A glutamate on a helix of the target, the divalent cation tolerance protein CutA from Sphingomonadales, meets the starting nanobody in two ways: it lies against aromatic rings and takes a hydrogen bond from the binder's backbone.

Target sequence: MGRTCAGTARVSDNGAALIWCPFPDVESAKAAAQVLLEERLVACANIAPAMTSVFRYKDKVQSATEAGALFKTTGALLDAAIERLAALHPYDTPAISGWHADSAPQTTVGWLHDETVGGD

Starting nanobody: EVQLVESGGGLVQPGGSLRLSCAASGVTGPTLLMGWFRQAPGKGREFVATHFNGKYGERTNYADSVKGRFTISRDNAGNSVYLQMNSLRAEDTAVYYCLFLLVDRSNSDRAYFYWGQGTQVTVSS

Here is the predicted structure of the unmutated complex.
């Protein structure tokens, strides 16, 4: 019973959360990211400018080139950020997936907090 | 203008209970998120609990340190949020702040965070 690792007095109780969503292009991803950042619902977005999306449509496997965006926020804000992203997204039914990170450094979690609810 | 008013703080012994309330006025659009954060002396503000109610569902989230002891709830109108705090511990001593994320219909439906001024909770024998 001698040691308790890093489990007490941590800002990490809030935790990190991530959102993945394809966009038709980089400019639409940047536009959505701009609004989410200004509203402080996310701390950042990483945008991959070209990815091949493969999907089934009308019983046929098809592909398209899209941009992918990874948004980073806190666990407390995850659902609200997803709802705003869906409202901002150019697709009618965007494929938005969000999840809580199982772990992240306390400095990362603190930064996410400071750039969202911890800001003025 | 939006204003938030917290109440219900005070001094309580370990193992006791308190119920915090926060009422919002001046709201012009929907409430996306309500919550509670706290700040102990010499520390940063930390997450306690949130209540999300939106198009895609309703969900509550709790900090691990308060799970099972604290319960967040809201009134039916969505203009008030509550925090029932049971089994209080000395480490729960802090100023508690309510938080609302509100859509402002008068400003292009932008979403803004609003914070209360805080209410002191002190857990001490």
């Amino acid at each position: 019973m001698g040691r308790t690792c890093a489990g007490t007095a941590r800002v990490s109780d809030n935790g990190a959360a991530l959102i993945w969503c394809p966009f038709p292009d980089v400019e639409s991803a940047k536009a959505a990211a701009q609004v989410l950042l200004e509203e402080r619902l996310v701390a950042c977005a990483n945008i991959a400018p070209a990815m091949t999306s493969v999907f089934r449509y009308k019983d046929k496997v098809q592909s398209a080139t899209e941009a992918g965006a990874l948004f980073k926020t806190t666990g407390a804000l995850l659902d609200a950020a997803i709802e705003r992203l869906a409202a901002l997204h150019p697709y009618d039914t965007p494929a938005i997936s969000g999840w809580h990170a199982d772990s992240a450094p306390q400095t990362t979690v603190g930064w996410l907090h400071d750039e969202t609810v911890g800001g003025d | 203008e939006v204003q938030l008013v917290e109440s219900g703080g005070g001094l309580v012994q370990p193992g006791g209970s308190l119920r915090l309330s926060c009422a919002a006025s001046g709201v012009t659009g929907p409430t996306l998120l309500m919550g509670w954060f706290r700040q102990a002396p010499g520390k940063g503000r930390e997450f306690v609990a949130t209540h999300f109610n939106g198009k895609y569902g309703e969900r509550t989230n709790y900090a691990d340190s308060v799970k099972g002891r604290f319960t967040i709830s809201r009134d039916n109108a969505g203009n008030s949020v509550y925090l029932q705090m049971n089994s209080l511990r000395a480490e729960d001593t802090a100023v508690y702040y309510c938080l609302f994320l509100l859509v402002d219909r008068s400003n292009s439906d932008r979403a803004y965070f609003y914070w209360g001024q805080g209410t002191q909770v002190t857990v001490s024998s």

Numbering is sequential along each chain, with no antibody scheme. The glutamate is target E83, which faces the binder's CDR2 loop along with D79 and A80. CDR3 reaches target residues E38 to L41, and both CDR3 and the framework touch target V117.

Every structure here, and every gain, loss or tie, is a computed estimate rather than a measurement. Each design changes the baseline, the best binder so far, and is compared with it.

## Design 1: positions 52 and 55

Changing F to L at position 52 and K to A at position 55 is predicted to be harmless, though no improvement. Leucine covers target D79, A80 and E83 as phenylalanine does, so a ring seems dispensable. Position 55 bonds to target E83 through its backbone, which alanine preserves. The baseline stays.

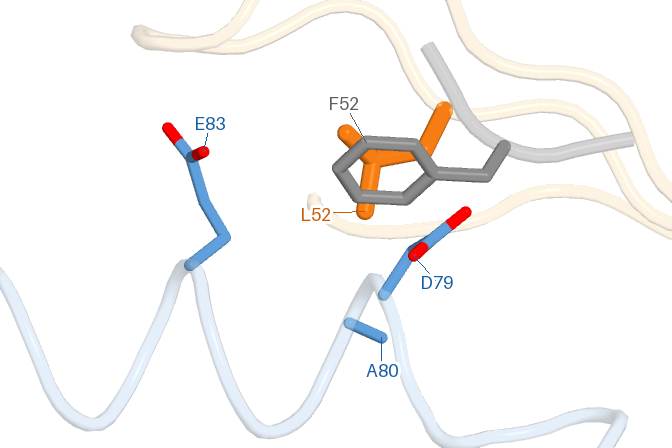
F to L at position 52 beside target D79, A80 and E83, with the old side chain gray, the new one orange and target residues blue. Dashes in these pictures mark polar contacts in a single prediction; some don't hold up in repeat predictions, and the text doesn't count them.

## Design 2: position 50

T to Y at position 50, in CDR2, is predicted to weaken binding greatly. Threonine only grazes target A76, and with tyrosine no reliable pose emerges. A rigid ring with a polar tip may fit poorly here, but there are no contacts to confirm this. The change is dropped.

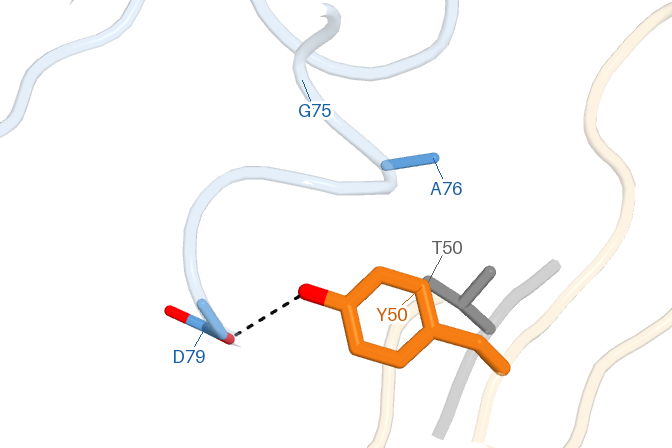
T to Y at position 50, near target G75, A76 and D79.

## Design 3: position 113

F to H at position 113, in CDR3, is predicted to strengthen binding. Phenylalanine lies against target R40, L41, L77 and V117, whereas histidine keeps only V117. Binder W115 gains target G118, while binder F37 loses V117. The contacts alone do not explain the gain, though a smaller, polar ring may suit a spot bordered by charged residues. This becomes the baseline.

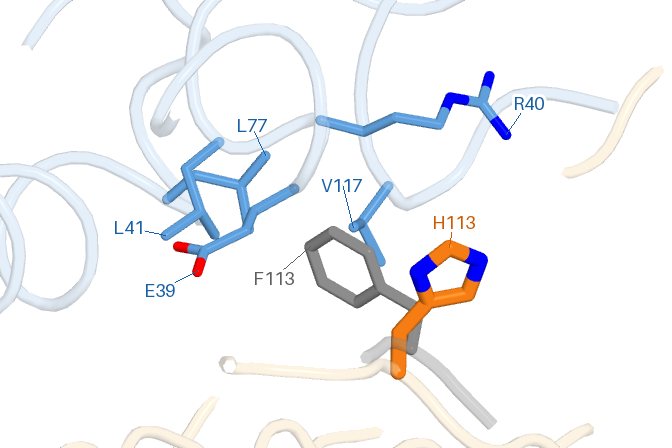
F to H at position 113, among target E39, R40, L41, L77 and V117.

## Design 4: positions 33 and 101

Together, L to A at position 33 and L to D at position 101 are predicted to be very harmful. In the baseline, binder L33 rests on target A80, and binder L101 on target L41 and V117. The variant has no dependable pose. Trimming one hydrophobic contact and putting a charge into another could each be costly, and both changes are discarded.

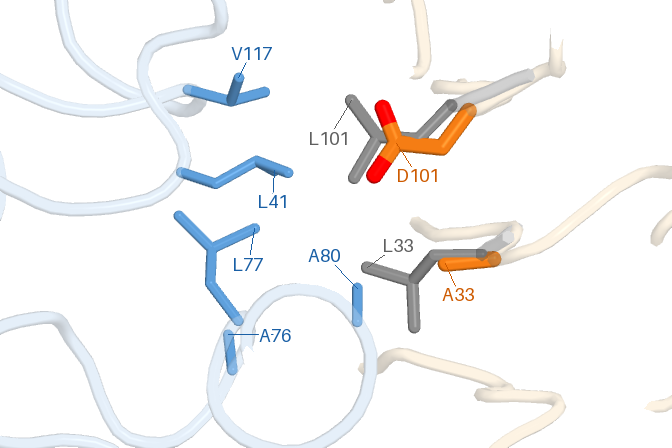
L to A at position 33 and L to D at position 101, laid onto the earlier pose beside target L41, A80 and V117.

## Design 5: positions 50 and 110

With T to L at position 50 and R to W at position 110, binding is predicted to weaken sharply. Leucine merely brushes target A76 and L77. Tryptophan lies against target E38 but cannot reproduce arginine's salt bridge to it. The pose shifts, and binder L32, F47 and A111 each lose a contact. The lost charge pair is a plausible cause, and the baseline stands.

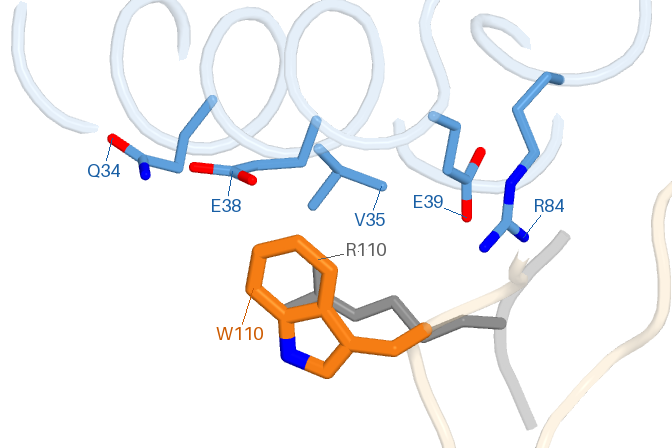
R to W at position 110, near target V35, E38 and E39.

## Design 6: positions 54 and 99

The pairing of G to R at position 54 with L to M at position 99 is predicted to be severely harmful. Binder G54 sits at the fringe of target E83, and binder L99 rests on target V117. No trustworthy pose remains afterward. Replacing glycine may strain CDR2, but its effect cannot be separated from methionine's. Neither is kept.

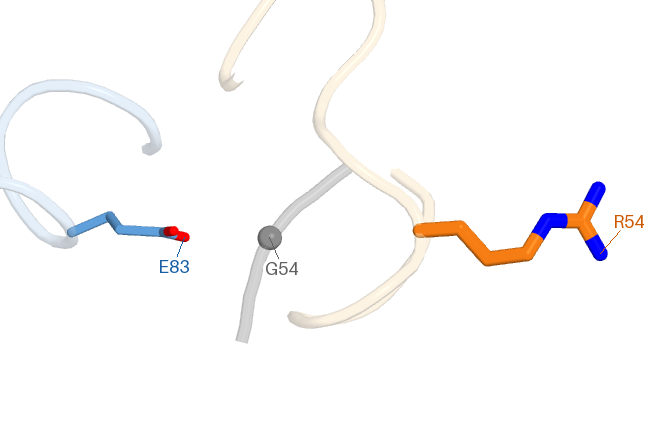
G to R at position 54, laid onto the earlier pose next to target E83.

## Design 7: positions 50 and 111

T to W at position 50, with A to Y at position 111, is predicted to weaken binding. Tryptophan settles against target A76. Tyrosine adds target L41 to alanine's contacts with E39 and R84, but loses the backbone hydrogen bond to E39. The pose moves, and binder L32 leaves target E83 and R84. The large rings may gain contact at the expense of overall fit. The baseline is unchanged.

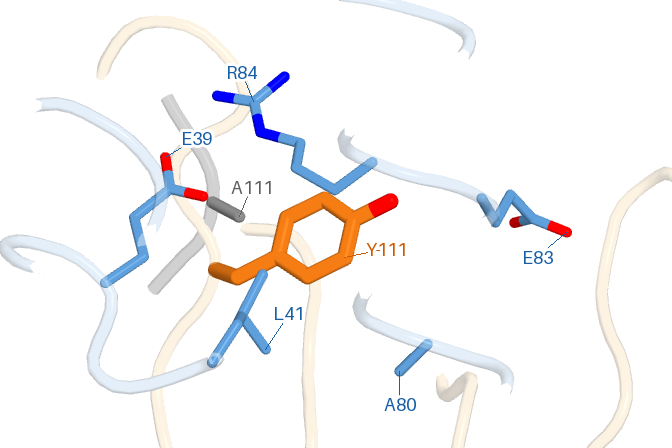
A to Y at position 111, near target E39, L41 and R84.

## Design 8: positions 33 and 110

Combining L to T at position 33 with R to G at position 110 is predicted to be highly harmful. Threonine scarcely reaches target A80, which leucine covers. Glycine gives up the salt bridge to target E38, and neighboring binder A111 loses its packing on target E39 and R84, perhaps because the loop loosens. Both changes are set aside.

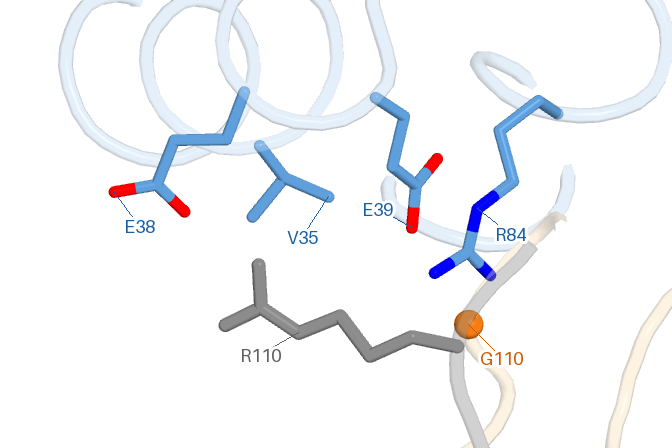
R to G at position 110, near target E38, E39 and R84.

## Design 9: positions 50 and 52

T to L at position 50 and F to I at position 52 are jointly predicted to be helpful. Leucine lightly touches target A76 and L77, and isoleucine retains target D79, A80 and E83. Elsewhere some packing is lost, but binder F37 regains target V117 and binder K55 bonds to the backbone of target D92. These aliphatic side chains may seat CDR2 better, and both enter the baseline. Since L50 is tolerated here, position 110 is the likelier source of the loss in design 5.

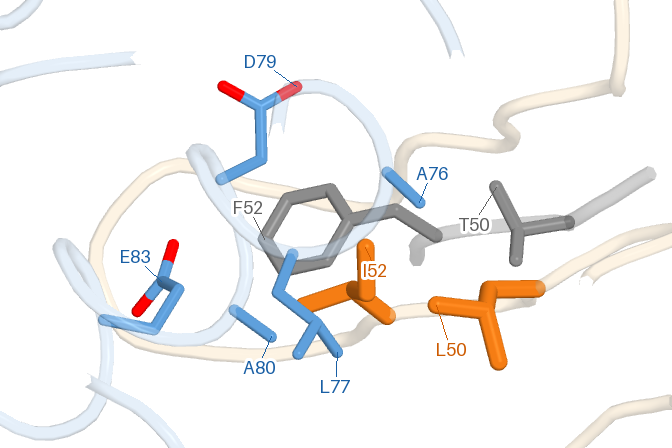
T to L at position 50 and F to I at position 52, against target A76, L77, D79, A80 and E83.

## Design 10: positions 57 and 113

Made together, G to E at position 57 and H to Y at position 113 are predicted to weaken binding markedly. Tyrosine keeps histidine's contact with target V117 and its hydrogen bond to the backbone of E39, but loses R40. The new glutamate lies near target E83, where like charges may repel, and binder K55 loses its bond to target D92. Either change could be responsible, and neither carries forward.

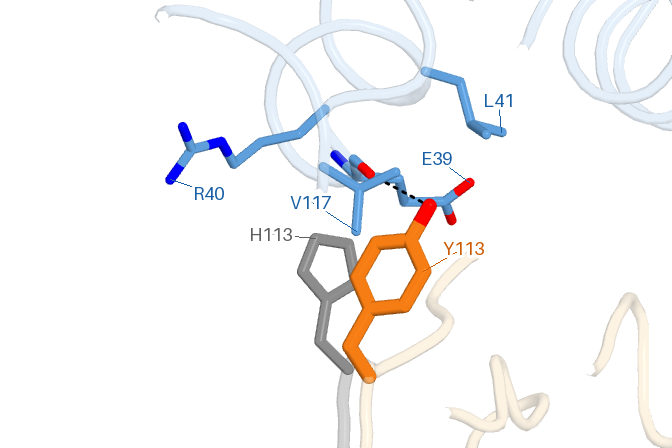
H to Y at position 113, beside target E39, R40 and V117.

## Design 11: positions 59 and 110

R to N at position 59, alongside R to Y at position 110, is predicted to be very harmful. Binder R59 forms salt bridges with target D79 and E83, which asparagine hardly reaches. Tyrosine trades the salt bridge with target E38 for packing on V35 and E38. Neutral residues seem poor substitutes opposite these acids, so the baseline keeps both arginines.

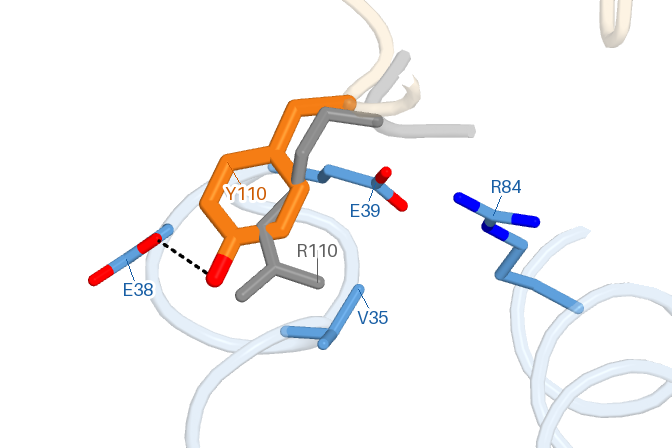
R to Y at position 110, near target V35 and E38.

## Design 12: positions 52 and 56

Binding is predicted to weaken greatly with I to L at position 52 and Y to R at position 56. Leucine keeps target D79 and A80 but loses E83. Binder Y56 spreads over target I82, E83 and A86, whereas arginine only skims I82 and E83, and the backbone bonds from positions 55 and 56 to E83 vanish. Leucine is tolerated in design 1, so suspicion falls mainly on losing tyrosine. The baseline holds.

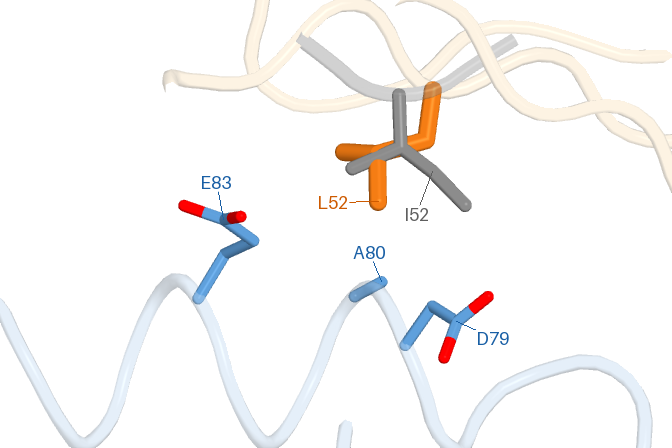
I to L at position 52, beside target D79, A80 and E83.

## Design 13: positions 99 and 111

L to I at position 99, coupled with A to L at position 111, is predicted to strengthen binding. Isoleucine draws back from target V117. Binder L111 reaches target L41 while keeping both the packing and the backbone bond to E39, a bond that tyrosine loses in design 7. Binder L32 also moves from target R84 to A80 and E83. The added hydrophobic contact may help, although neither change is tested alone. Both join the baseline.

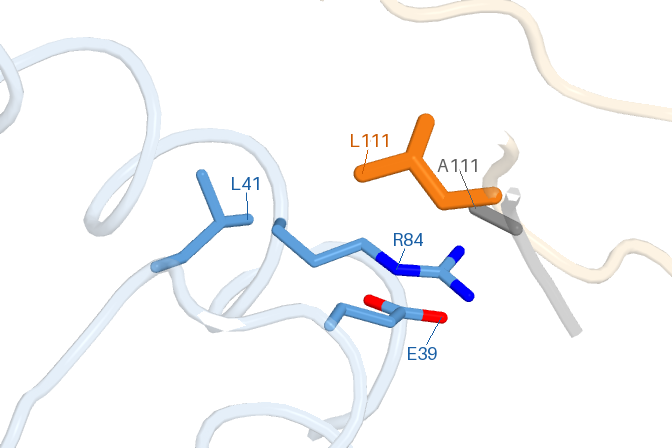
A to L at position 111, near target E39, L41 and R84.

## Design 14: position 59

On its own, R to E at position 59 is predicted to be harmful. The salt bridges to target D79 and E83 give way to a negative charge close to D79, and binder K55 and Y56 lose target D92 and I82, respectively. This suggests that the acidic helix face prefers a positive partner. Arginine stays.

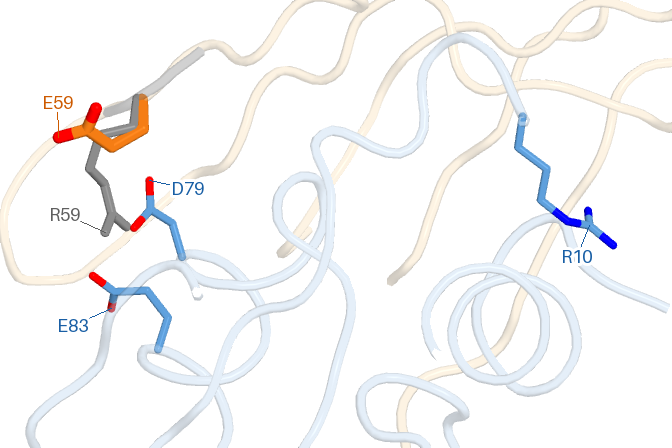
R to E at position 59, near target R10, D79 and E83.

## Design 15: positions 52 and 53

I to N at position 52 plus N to S at position 53 is predicted to weaken binding. Asparagine at 52 keeps target D79 but loses A80, plausibly because an amide suits that methyl group poorly. Serine gives up position 53's faint touch on target E83, and binder Y56 loses its backbone bond to E83. Neither change is retained.

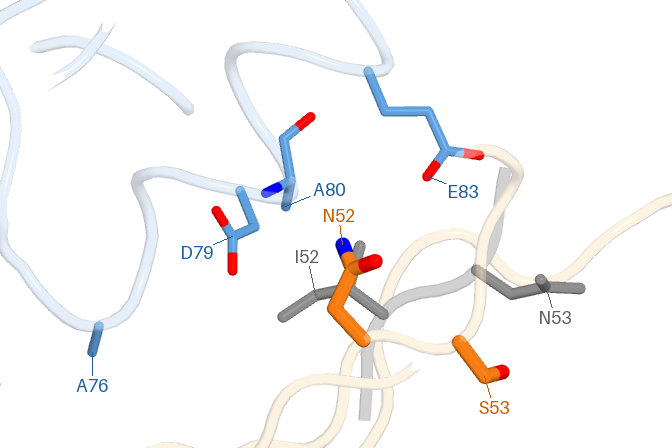
I to N at position 52 and N to S at position 53, near target D79, A80 and E83.

## What the target asks of a binder

The best binder is design 13, which carries L50, I52, I99, L111 and H113. It is predicted to bind far more strongly than the starting nanobody, and its modelled interface is confident.

Final sequence: EVQLVESGGGLVQPGGSLRLSCAASGVTGPTLLMGWFRQAPGKGREFVALHINGKYGERTNYADSVKGRFTISRDNAGNSVYLQMNSLRAEDTAVYYCIFLLVDRSNSDRLYHYWGQGTQVTVSS

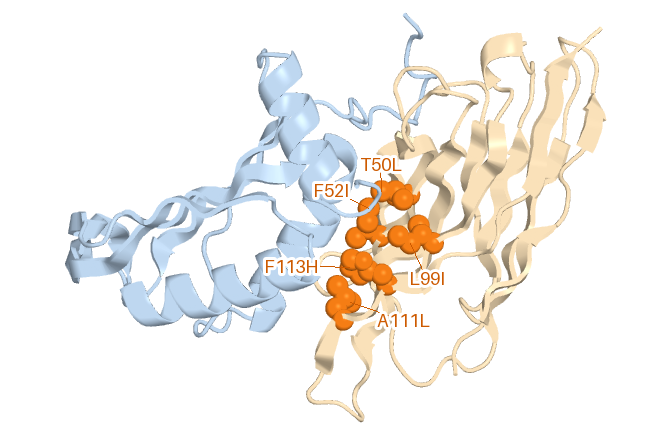
The whole final complex, with the target pale blue, the binder pale orange and side chains that differ from the start as orange spheres.

Along the target helix from A76 to A86, the predictions favor aliphatic side chains at binder positions 50 and 52, tyrosine at 56, and arginine at 59 facing D79 and E83. Near target E39 to L41, they favor leucine at binder position 111 and histidine over phenylalanine at 113. Framework F37, F47 and W115 supply further packing.

The predictions also lean toward keeping binder L33, L101, R110 and the glycines at 54 and 57, although these are only changed in pairs and R110's salt bridge is not among the final design's main contacts. They disfavor large rings at position 50, a polar residue at 52, acids facing target D79 and E83, and extra bulk that displaces the pose.